Scientist: The target is Peptidase M23 domain-containing protein, with this sequence: MKVWPVPDSYSKEIPKNGQIGSFWEDRGDRRHCGVDIHAPDGAEVVAIDGGKVIDFGVFTSPEMHPYWRKTYYIIIKTSQNILFKYGELKEVYINVGEFVETGQPIGRVGTVISEKDVTYKDPYFVRELAEKGSMCMLHLEVYKAPVTAVHPYLAGSFFGEHLPESLIDPSLFLNGISKKGNGNGDNQ

The starting minibinder is: SEEREKLKAEARELIKSYQKEAQALNEERSEASPEEKEAVAKKISKLQASFMARRFDLMYLIKQ

Predicted structure:
């Protein structure tokens, strides 16, 4: 059984289609490749489904852009060849090559945007996030392996016109969790 | 305008160049030894920073 990845998130619902932080959200010159799950800074992230940690790296950093804080990503590959990419982590507990269980703590989210470094030249959605203080979240992407080509991608944004074939809408996994959790005692 | 269309063409070429270079560096990263991965990660960050800087400038100019 899969689990919700941020136990202390403000909501146990992902953004709906067309909302800020939703899957494939149109951001003018780019598309959002995953879903954003807002939570307090330092909120713990757990594995949605067990698997092998196959990658770890820098997701954002001030070297990439002045308004970014340094955050990391990890990718966990399930036995069914689903890749869960957990981005915007300030802390990661696990190493590449390790196996994790469903619900195992894997890291903590962090604030991704340095508000003081956002300028009028920056994209609208960045300025909105900074203005509203909505800058701490888990960024979750889901892929079906194998992922054989690098698309025009950077830090959770896709700059091409077409949905990559391997990219999956995370709601297919996360909405099932919410529905199943609600159905055990409350939906007779 | 002709200037706006020229800027849009440059933005398309920037994406094509980025895609090609990013693909090559990701392949290098996948083949890198543990000792080499940090150096390759720095190359990737440099490419990403260059892309972000020019992309943001182009998008700003196109909206003028």
């Amino acid at each position: 059984m899969k689990v919700w990845p941020v136990p202390d998130s403000y909501s146990k619902e992902i953004p709906k289609n067309g909302q800020i932080g939703s899957f494939w959200e149109d951001r003018g010159d780019r598309r959002h490749c995953g879903v954003d799950i807002h939570a307090p800074d330092g909120a713990e992230v757990v594995a949605i489904d067990g698997g092998k940690v196959i990658d770890f790296g820098v997701f954002t950093s001030p070297e990439m852009h002045p308004y970014w804080r340094k955050t990391y990503y990890i990718i966990i590959k399930t036995s069914q060849n689903i890749l869960f990419k957990y981005g915007e982590l300030k802390e990661v507990y696990i190493n590449v090559g390790e196996f994790v269980e469903t619900g195992q703590p894997i890291g903590r989210v962090g604030t991704v945007i340095s508000e003081k470094d956002v300028t009028y030249k920056d994209p609208y959605f960045v300025r909105e996030l900074a203005e509203k203080g909505s800058m701490c979240m888990l960024h979750l992407e889901v892929y079906k392996a194998p992922v054989t080509a690098v698309h025009p991608y950077l830090a959770g944004s896709f700059f091409g016109e077409h949905l990559p074939e391997s990219l999956i809408d995370p709601s297919l996994f996360l909405n099932g969790i919410s529905k199943k959790g609600n159905g055990n005692g409350d939906n007779q | 305008s002709e200037e706006r269309e020229k800027l849009k063409a440059e933005a398309r070429e920037l994406i094509k160049s980025y895609q090609k270079e990013a693909q090559a560096l990701n392949e290098e990263r996948s083949e890198a030894s543990p000792e080499e991965k940090e150096a390759v990660a720095k190359k990737i960050s440099k490419l990403q920073a260059s892309f972000m800087a020019r992309r943001f400038d182009l998008m700003y100019l196109i909206k003028q």

Colleague: Every structure and binding outcome here is computed, with no experimental measurement behind it.

Scientist: What does F56Q do in the binder's second helix?

Colleague: It is predicted to bind far better and becomes the best design so far. Phe56 rested against the target's His65, Tyr67 and Pro123, whereas Gln56 hydrogen-bonds to its His65 and Asp122. This loop region seems to suit a polar side chain better than a phenyl ring.

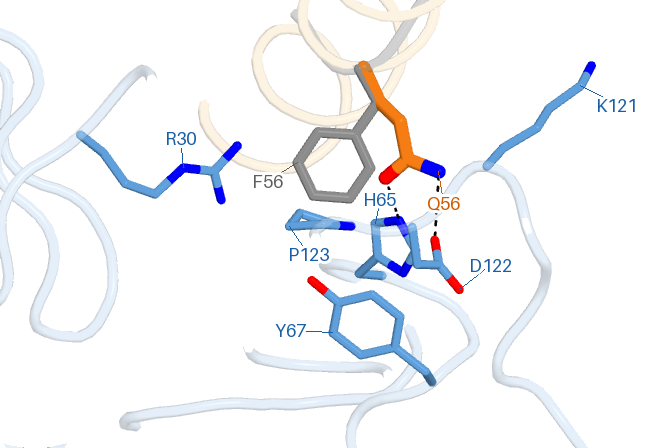
F56Q beside target Arg30, His65, Tyr67, Lys121, Asp122 and Pro123, with the old side chain gray, the new one orange and target residues blue. In every panel, a dashed line is a polar contact in that particular model; the description keeps to bonds found in a majority of the models.

Scientist: And Y18L, in the first helix?

Colleague: It scores far below the best design so far. Tyr18 lay against target Pro152 and Tyr153 and hydrogen-bonded to the latter's backbone. Leucine has neither ring nor hydroxyl, and no reliable binding position emerges, suggesting that the tyrosine is an anchor.

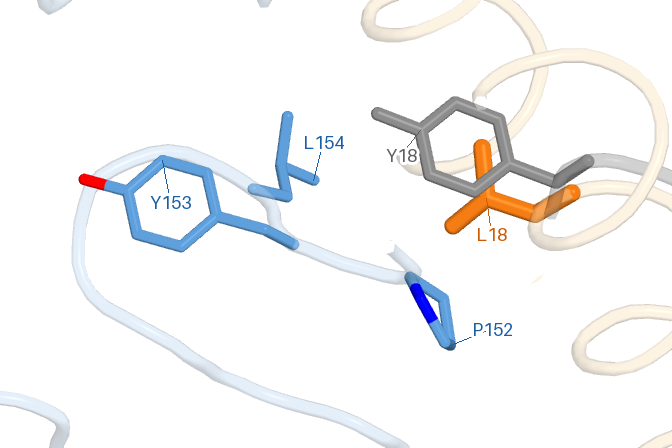
Y18L with target Pro152, Tyr153 and Leu154.

Scientist: How about F51M+R55N?

Colleague: That is predicted to bind far worse. Phe51 covered target Leu154 and Phe159, but methionine reaches only Phe159. Asn55 hydrogen-bonds to target Asp29, giving up the arginine's salt bridge there and its contact with Phe159. Either loss could matter.

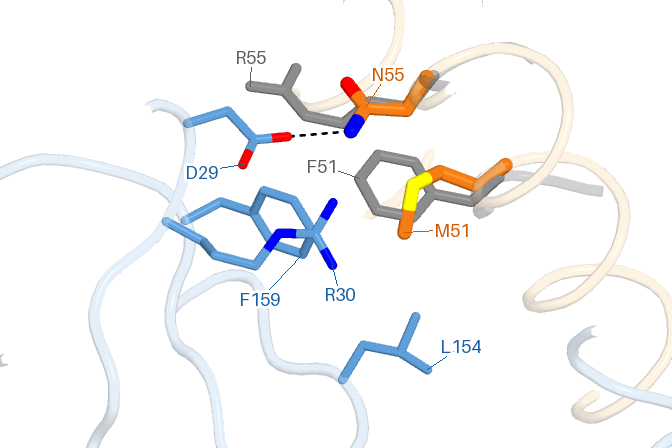
F51M+R55N with target Asp29, Arg30, Leu154 and Phe159.

Scientist: What happens with Y18L+Q19N+A49K?

Colleague: It comes out far behind in the prediction, with no dependable placement. Binder Gln19 had touched target His151 and Pro152, and binder Ala49 target Met64. Y18L alone was already very damaging, so we learn little about the other mutations.

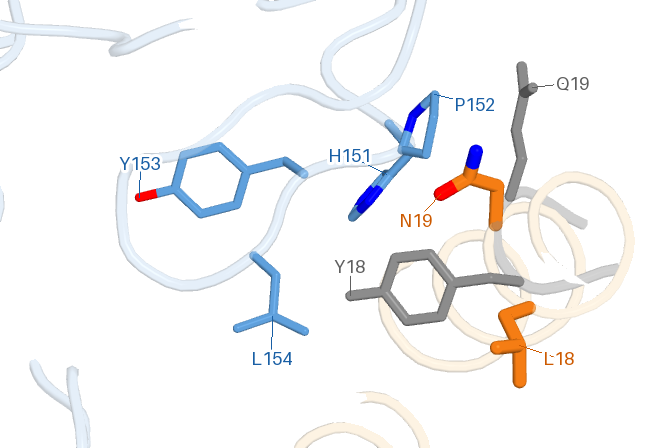
Y18L and Q19N laid onto the earlier design's pose, with target His151, Pro152, Tyr153 and Leu154.

Scientist: What about R29L+F51H?

Colleague: This is expected to hurt greatly, and the binder's position becomes uncertain. Leucine cannot reproduce Arg29's salt bridge to target Asp55 or its hydrogen bond to the target's Phe56 backbone. Histidine also puts a polar ring where Phe51 met hydrophobic partners. This design cannot separate those effects.

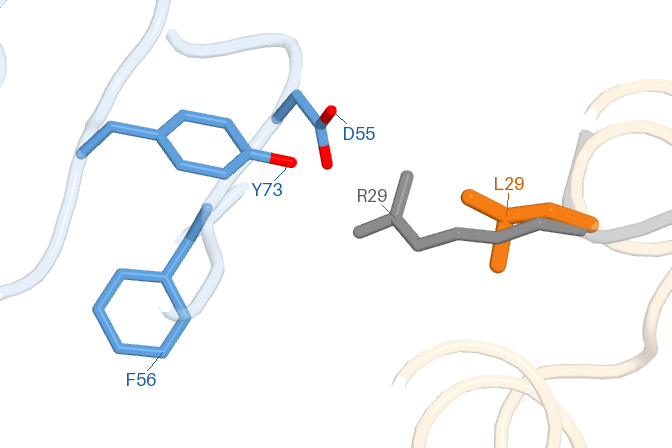
R29L laid onto the earlier design's pose, with target Asp55, Phe56 and Tyr73.

Scientist: And Q23E+R29E?

Colleague: The prediction is about level. Glu23 touches target His151 as glutamine did, while Glu29 has no lasting contact. Binder Gln56 switches its hydrogen bonds to target Arg30 and Tyr67. The Arg29 salt bridge looks dispensable, casting more suspicion on F51H in the previous design.

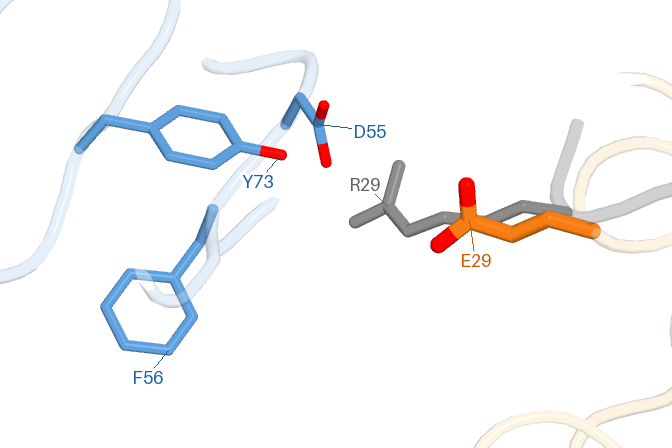
R29E with target Asp55, Phe56 and Tyr73.

Scientist: What comes of I15V+M52L?

Colleague: It is predicted to strengthen binding and becomes the best design so far. Val15, in the first helix, keeps isoleucine's contacts with target Pro152 and Phe159. Leu52, in the second, retains target His65 and Leu154 and adds Trp68, while binder Gln56 gains a hydrogen bond to target Lys121's backbone. Branched leucine may fit this hydrophobic spot more snugly, though neither mutation appears alone.

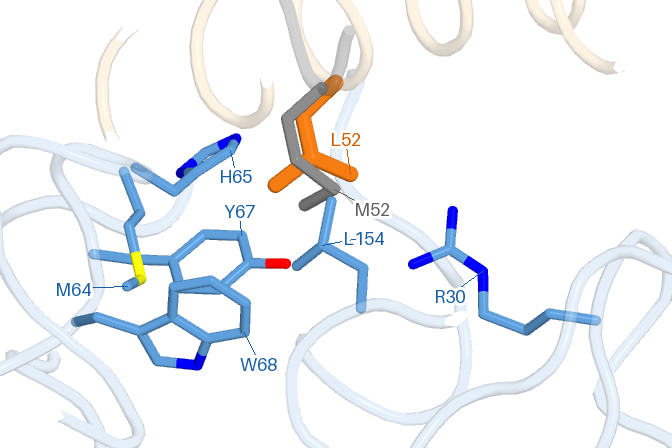
M52L with target Arg30, Met64, His65, Tyr67, Trp68 and Leu154.

Scientist: How does Q23I+Q48A+R55N fare?

Colleague: It comes out ahead in the prediction and is carried forward as the best design so far. Ile23 keeps the contact with target His151. Ala48 touches target Met64 as well as Leu154, perhaps because a small nonpolar group sits more easily there. Asn55 again trades the salt bridge to target Asp29 for a hydrogen bond. The credit cannot be divided, but R55N's presence suggests that F51M drove the earlier loss.

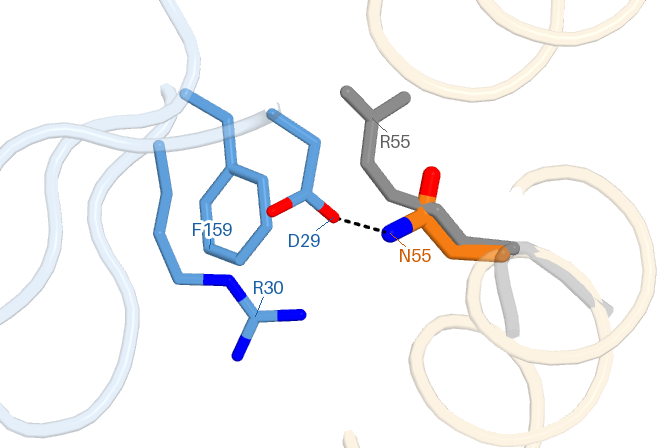
R55N with target Asp29, Arg30 and Phe159.

Scientist: What does A22S+M59Q do?

Colleague: Predicted binding is essentially unchanged. Binder residue 22 only grazes target His151 as either alanine or serine, and Gln59 leans on target Asp29 as methionine did. Neither new polar group finds a hydrogen bond to the target.

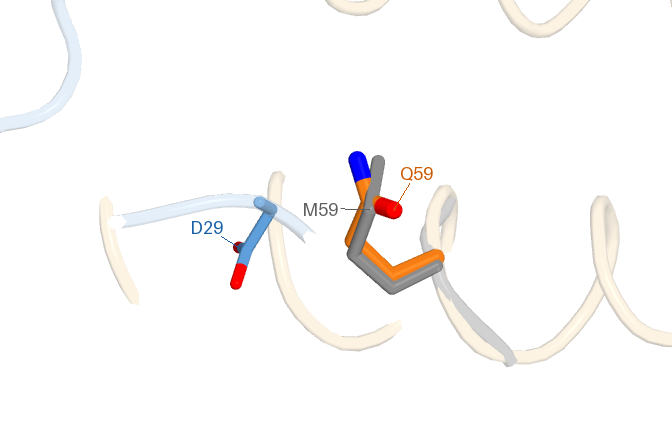
M59Q with target Asp29.

Scientist: And Q19N+M59Q?

Colleague: It scores about the same. The shorter Asn19 keeps target Pro152 but loses His151, including a backbone hydrogen bond, apparently at little cost. Gln59 still touches target Asp29.

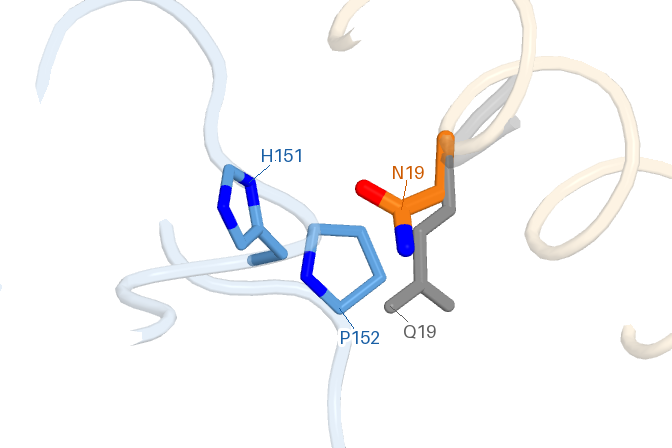
Q19N with target His151 and Pro152.

Scientist: What about M59Q alone?

Colleague: It is expected neither to help nor to hurt. Both side chains rest on target Asp29, so this contact seems indifferent to sulfur versus amide.

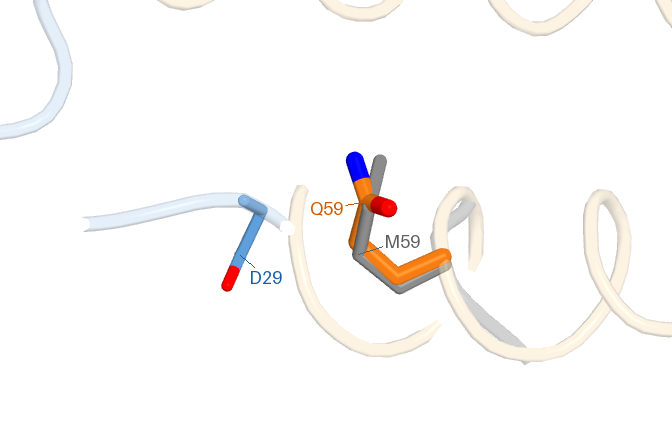
M59Q beside target Asp29.

Scientist: And K16D+A22S+M59Q?

Colleague: The prediction stays level. Binder residue 16 has no persistent target contact with either charge, and Ser22 and Gln59 keep their predecessors' contacts.

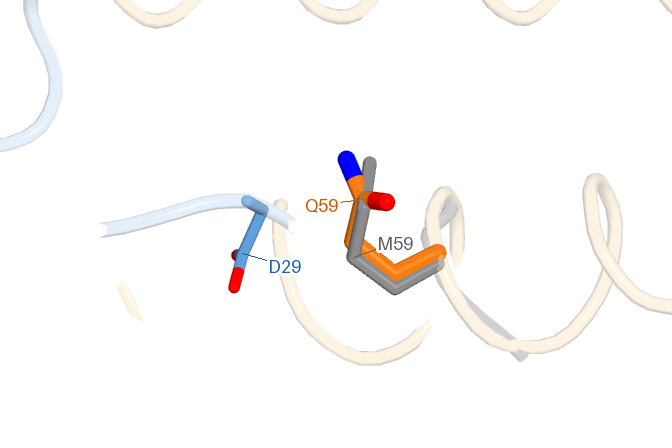
M59Q and the target's Asp29.

Scientist: What happens with Q19N+K37R?

Colleague: It scores on a par with the best design so far. Asn19 again loses target His151. In the second helix, Arg37 forms a salt bridge to target Asp55, where lysine had no steady partner. Since Q19N looked neutral before, this bridge probably adds little.

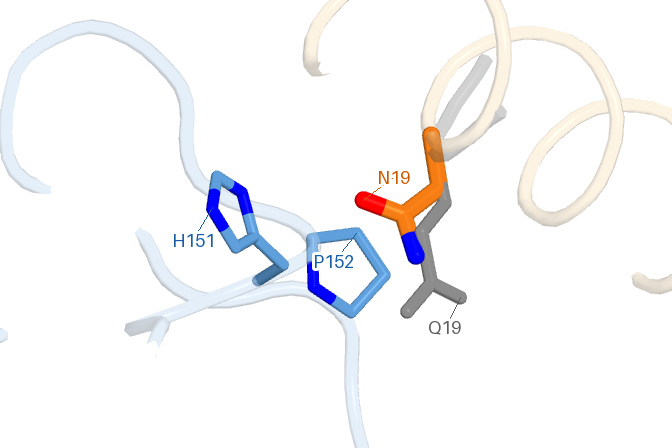
Q19N beside target His151 and Pro152.

Scientist: How about I23K+Q56R?

Colleague: Predicted binding hardly moves. Lys23 still touches target His151. Arg56 replaces glutamine's hydrogen bonds to target His65, Lys121 and Asp122 with a salt bridge to Asp122, which may be an even exchange.

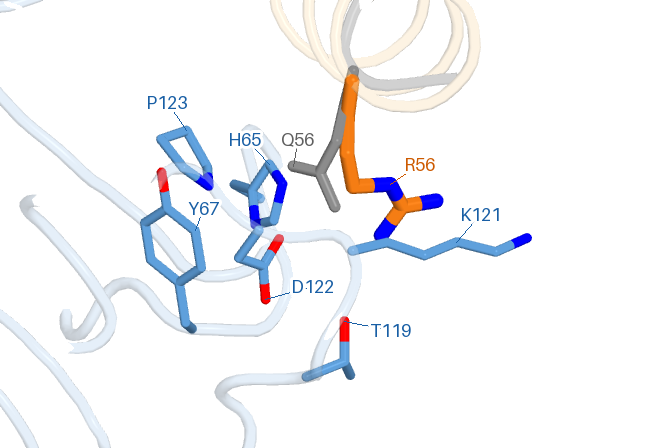
Q56R with target His65, Tyr67, Thr119, Lys121, Asp122 and Pro123.

Scientist: And Y18E+F51I?

Colleague: It is predicted to bind far worse, with no trustworthy arrangement of the complex. Tyr18 had lain on target Pro152 and Leu154, and Phe51 on Leu154 and Phe159. A charged glutamate and a smaller isoleucine probably cover this hydrophobic surface poorly.

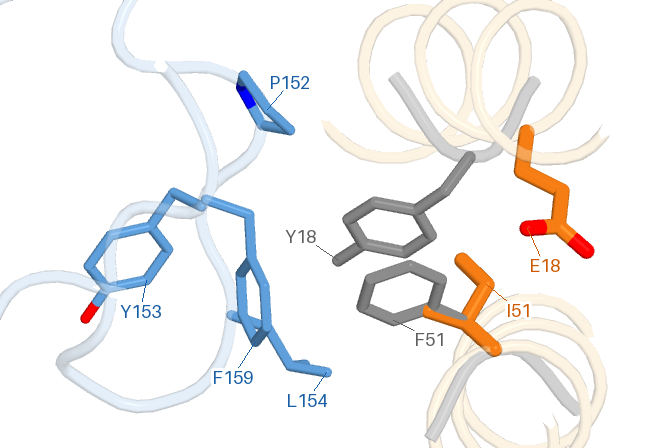
Y18E+F51I laid onto the earlier design's pose, with target Pro152, Tyr153, Leu154 and Phe159.

Scientist: What does K16D do by itself?

Colleague: It makes no real difference to the prediction, consistent with neither lysine nor aspartate engaging the target steadily.

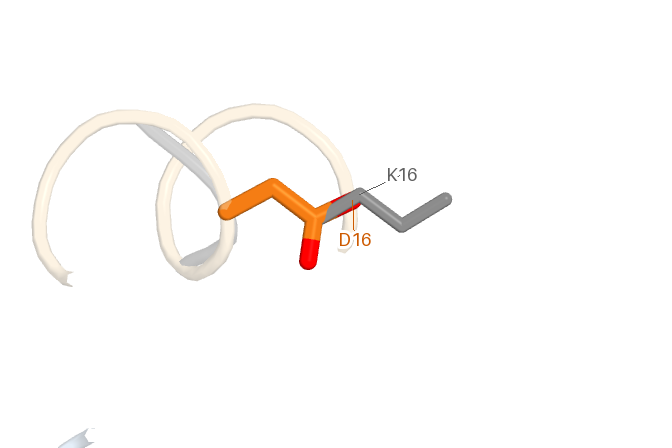
K16D, with no target residue close enough to be drawn.

Scientist: What about A49L+F51I?

Colleague: This is predicted to weaken binding sharply, leaving the binder's placement unresolved. Leucine might crowd target Met64, which Ala49 touched, while isoleucine removes the ring against target Leu154 and Phe159. Every design replacing Phe51 scores far lower, though always alongside another mutation.

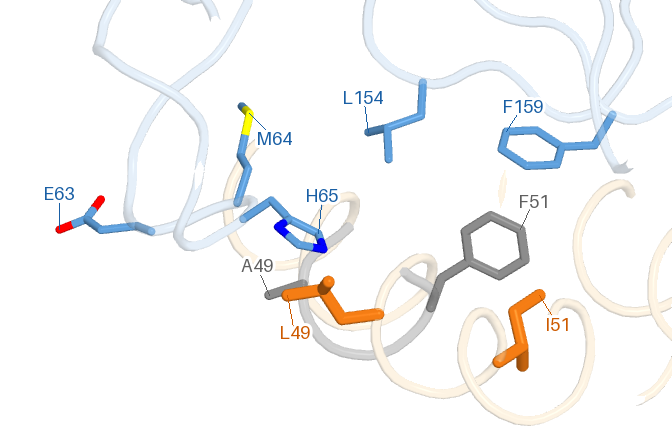
A49L+F51I with target Glu63, Met64, His65, Leu154 and Phe159.

Scientist: And E36D+A48Q+Q56N?

Colleague: It comes out about even in the prediction. Binder residue 36 has no steady contact either way, and Gln48 keeps target Leu154 but loses Met64. Asn56 leaves target His65, Lys121 and Asp122 to hydrogen-bond with Arg30 and Tyr67. That region seems to offer alternative polar partners, and alanine at 48 looks optional.

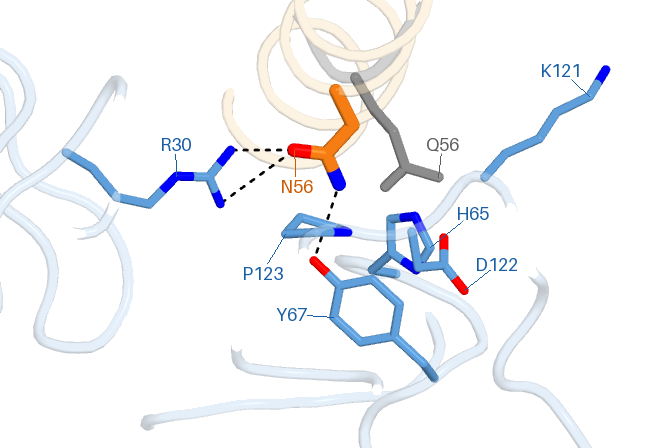
Q56N with target Arg30, His65, Tyr67, Lys121, Asp122 and Pro123.

Scientist: Which design is best overall?

Colleague: The one carrying I15V+Q23I+Q48A+M52L+R55N+F56Q, which is predicted to bind far better than the start, with a confidently modelled interface. Its sequence is: SEEREKLKAEARELVKSYQKEAIALNEERSEASPEEKEAVAKKISKLAASFLARNQDLMYLIKQ

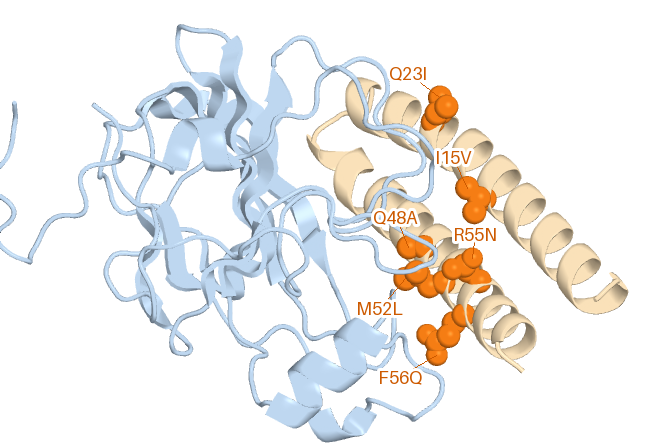
The whole final complex, with the target pale blue, the binder pale orange and side chains that differ from the start as orange spheres.

Scientist: So what does this target want from a binder?

Colleague: The predictions favor aromatic side chains against the target's Pro152, Leu154 and Phe159: binder Tyr18, which also hydrogen-bonds to target Tyr153's backbone, and Phe51, although the evidence for it comes only from combined mutations. At binder position 56 they favor a polar side chain over phenylalanine. Glutamine gives the clearest single gain, and arginine and asparagine hold level in combinations.

Binder Val15, Ile23, Ala48, Leu52 and Asn55 belong to favored sets without individual proof, with Leu52 fitting among target His65, Trp68 and Leu154. Binder positions 16, 19, 22 and 59 tolerate the substitutions tried, and salt bridges to target Asp29 or Asp55 appear optional. The predictions argue against replacing either aromatic anchor with a smaller or more polar residue. Enlarging binder Ala49 beside target Met64 calls for caution, since it appears only in poorly scoring designs that also lose an anchor.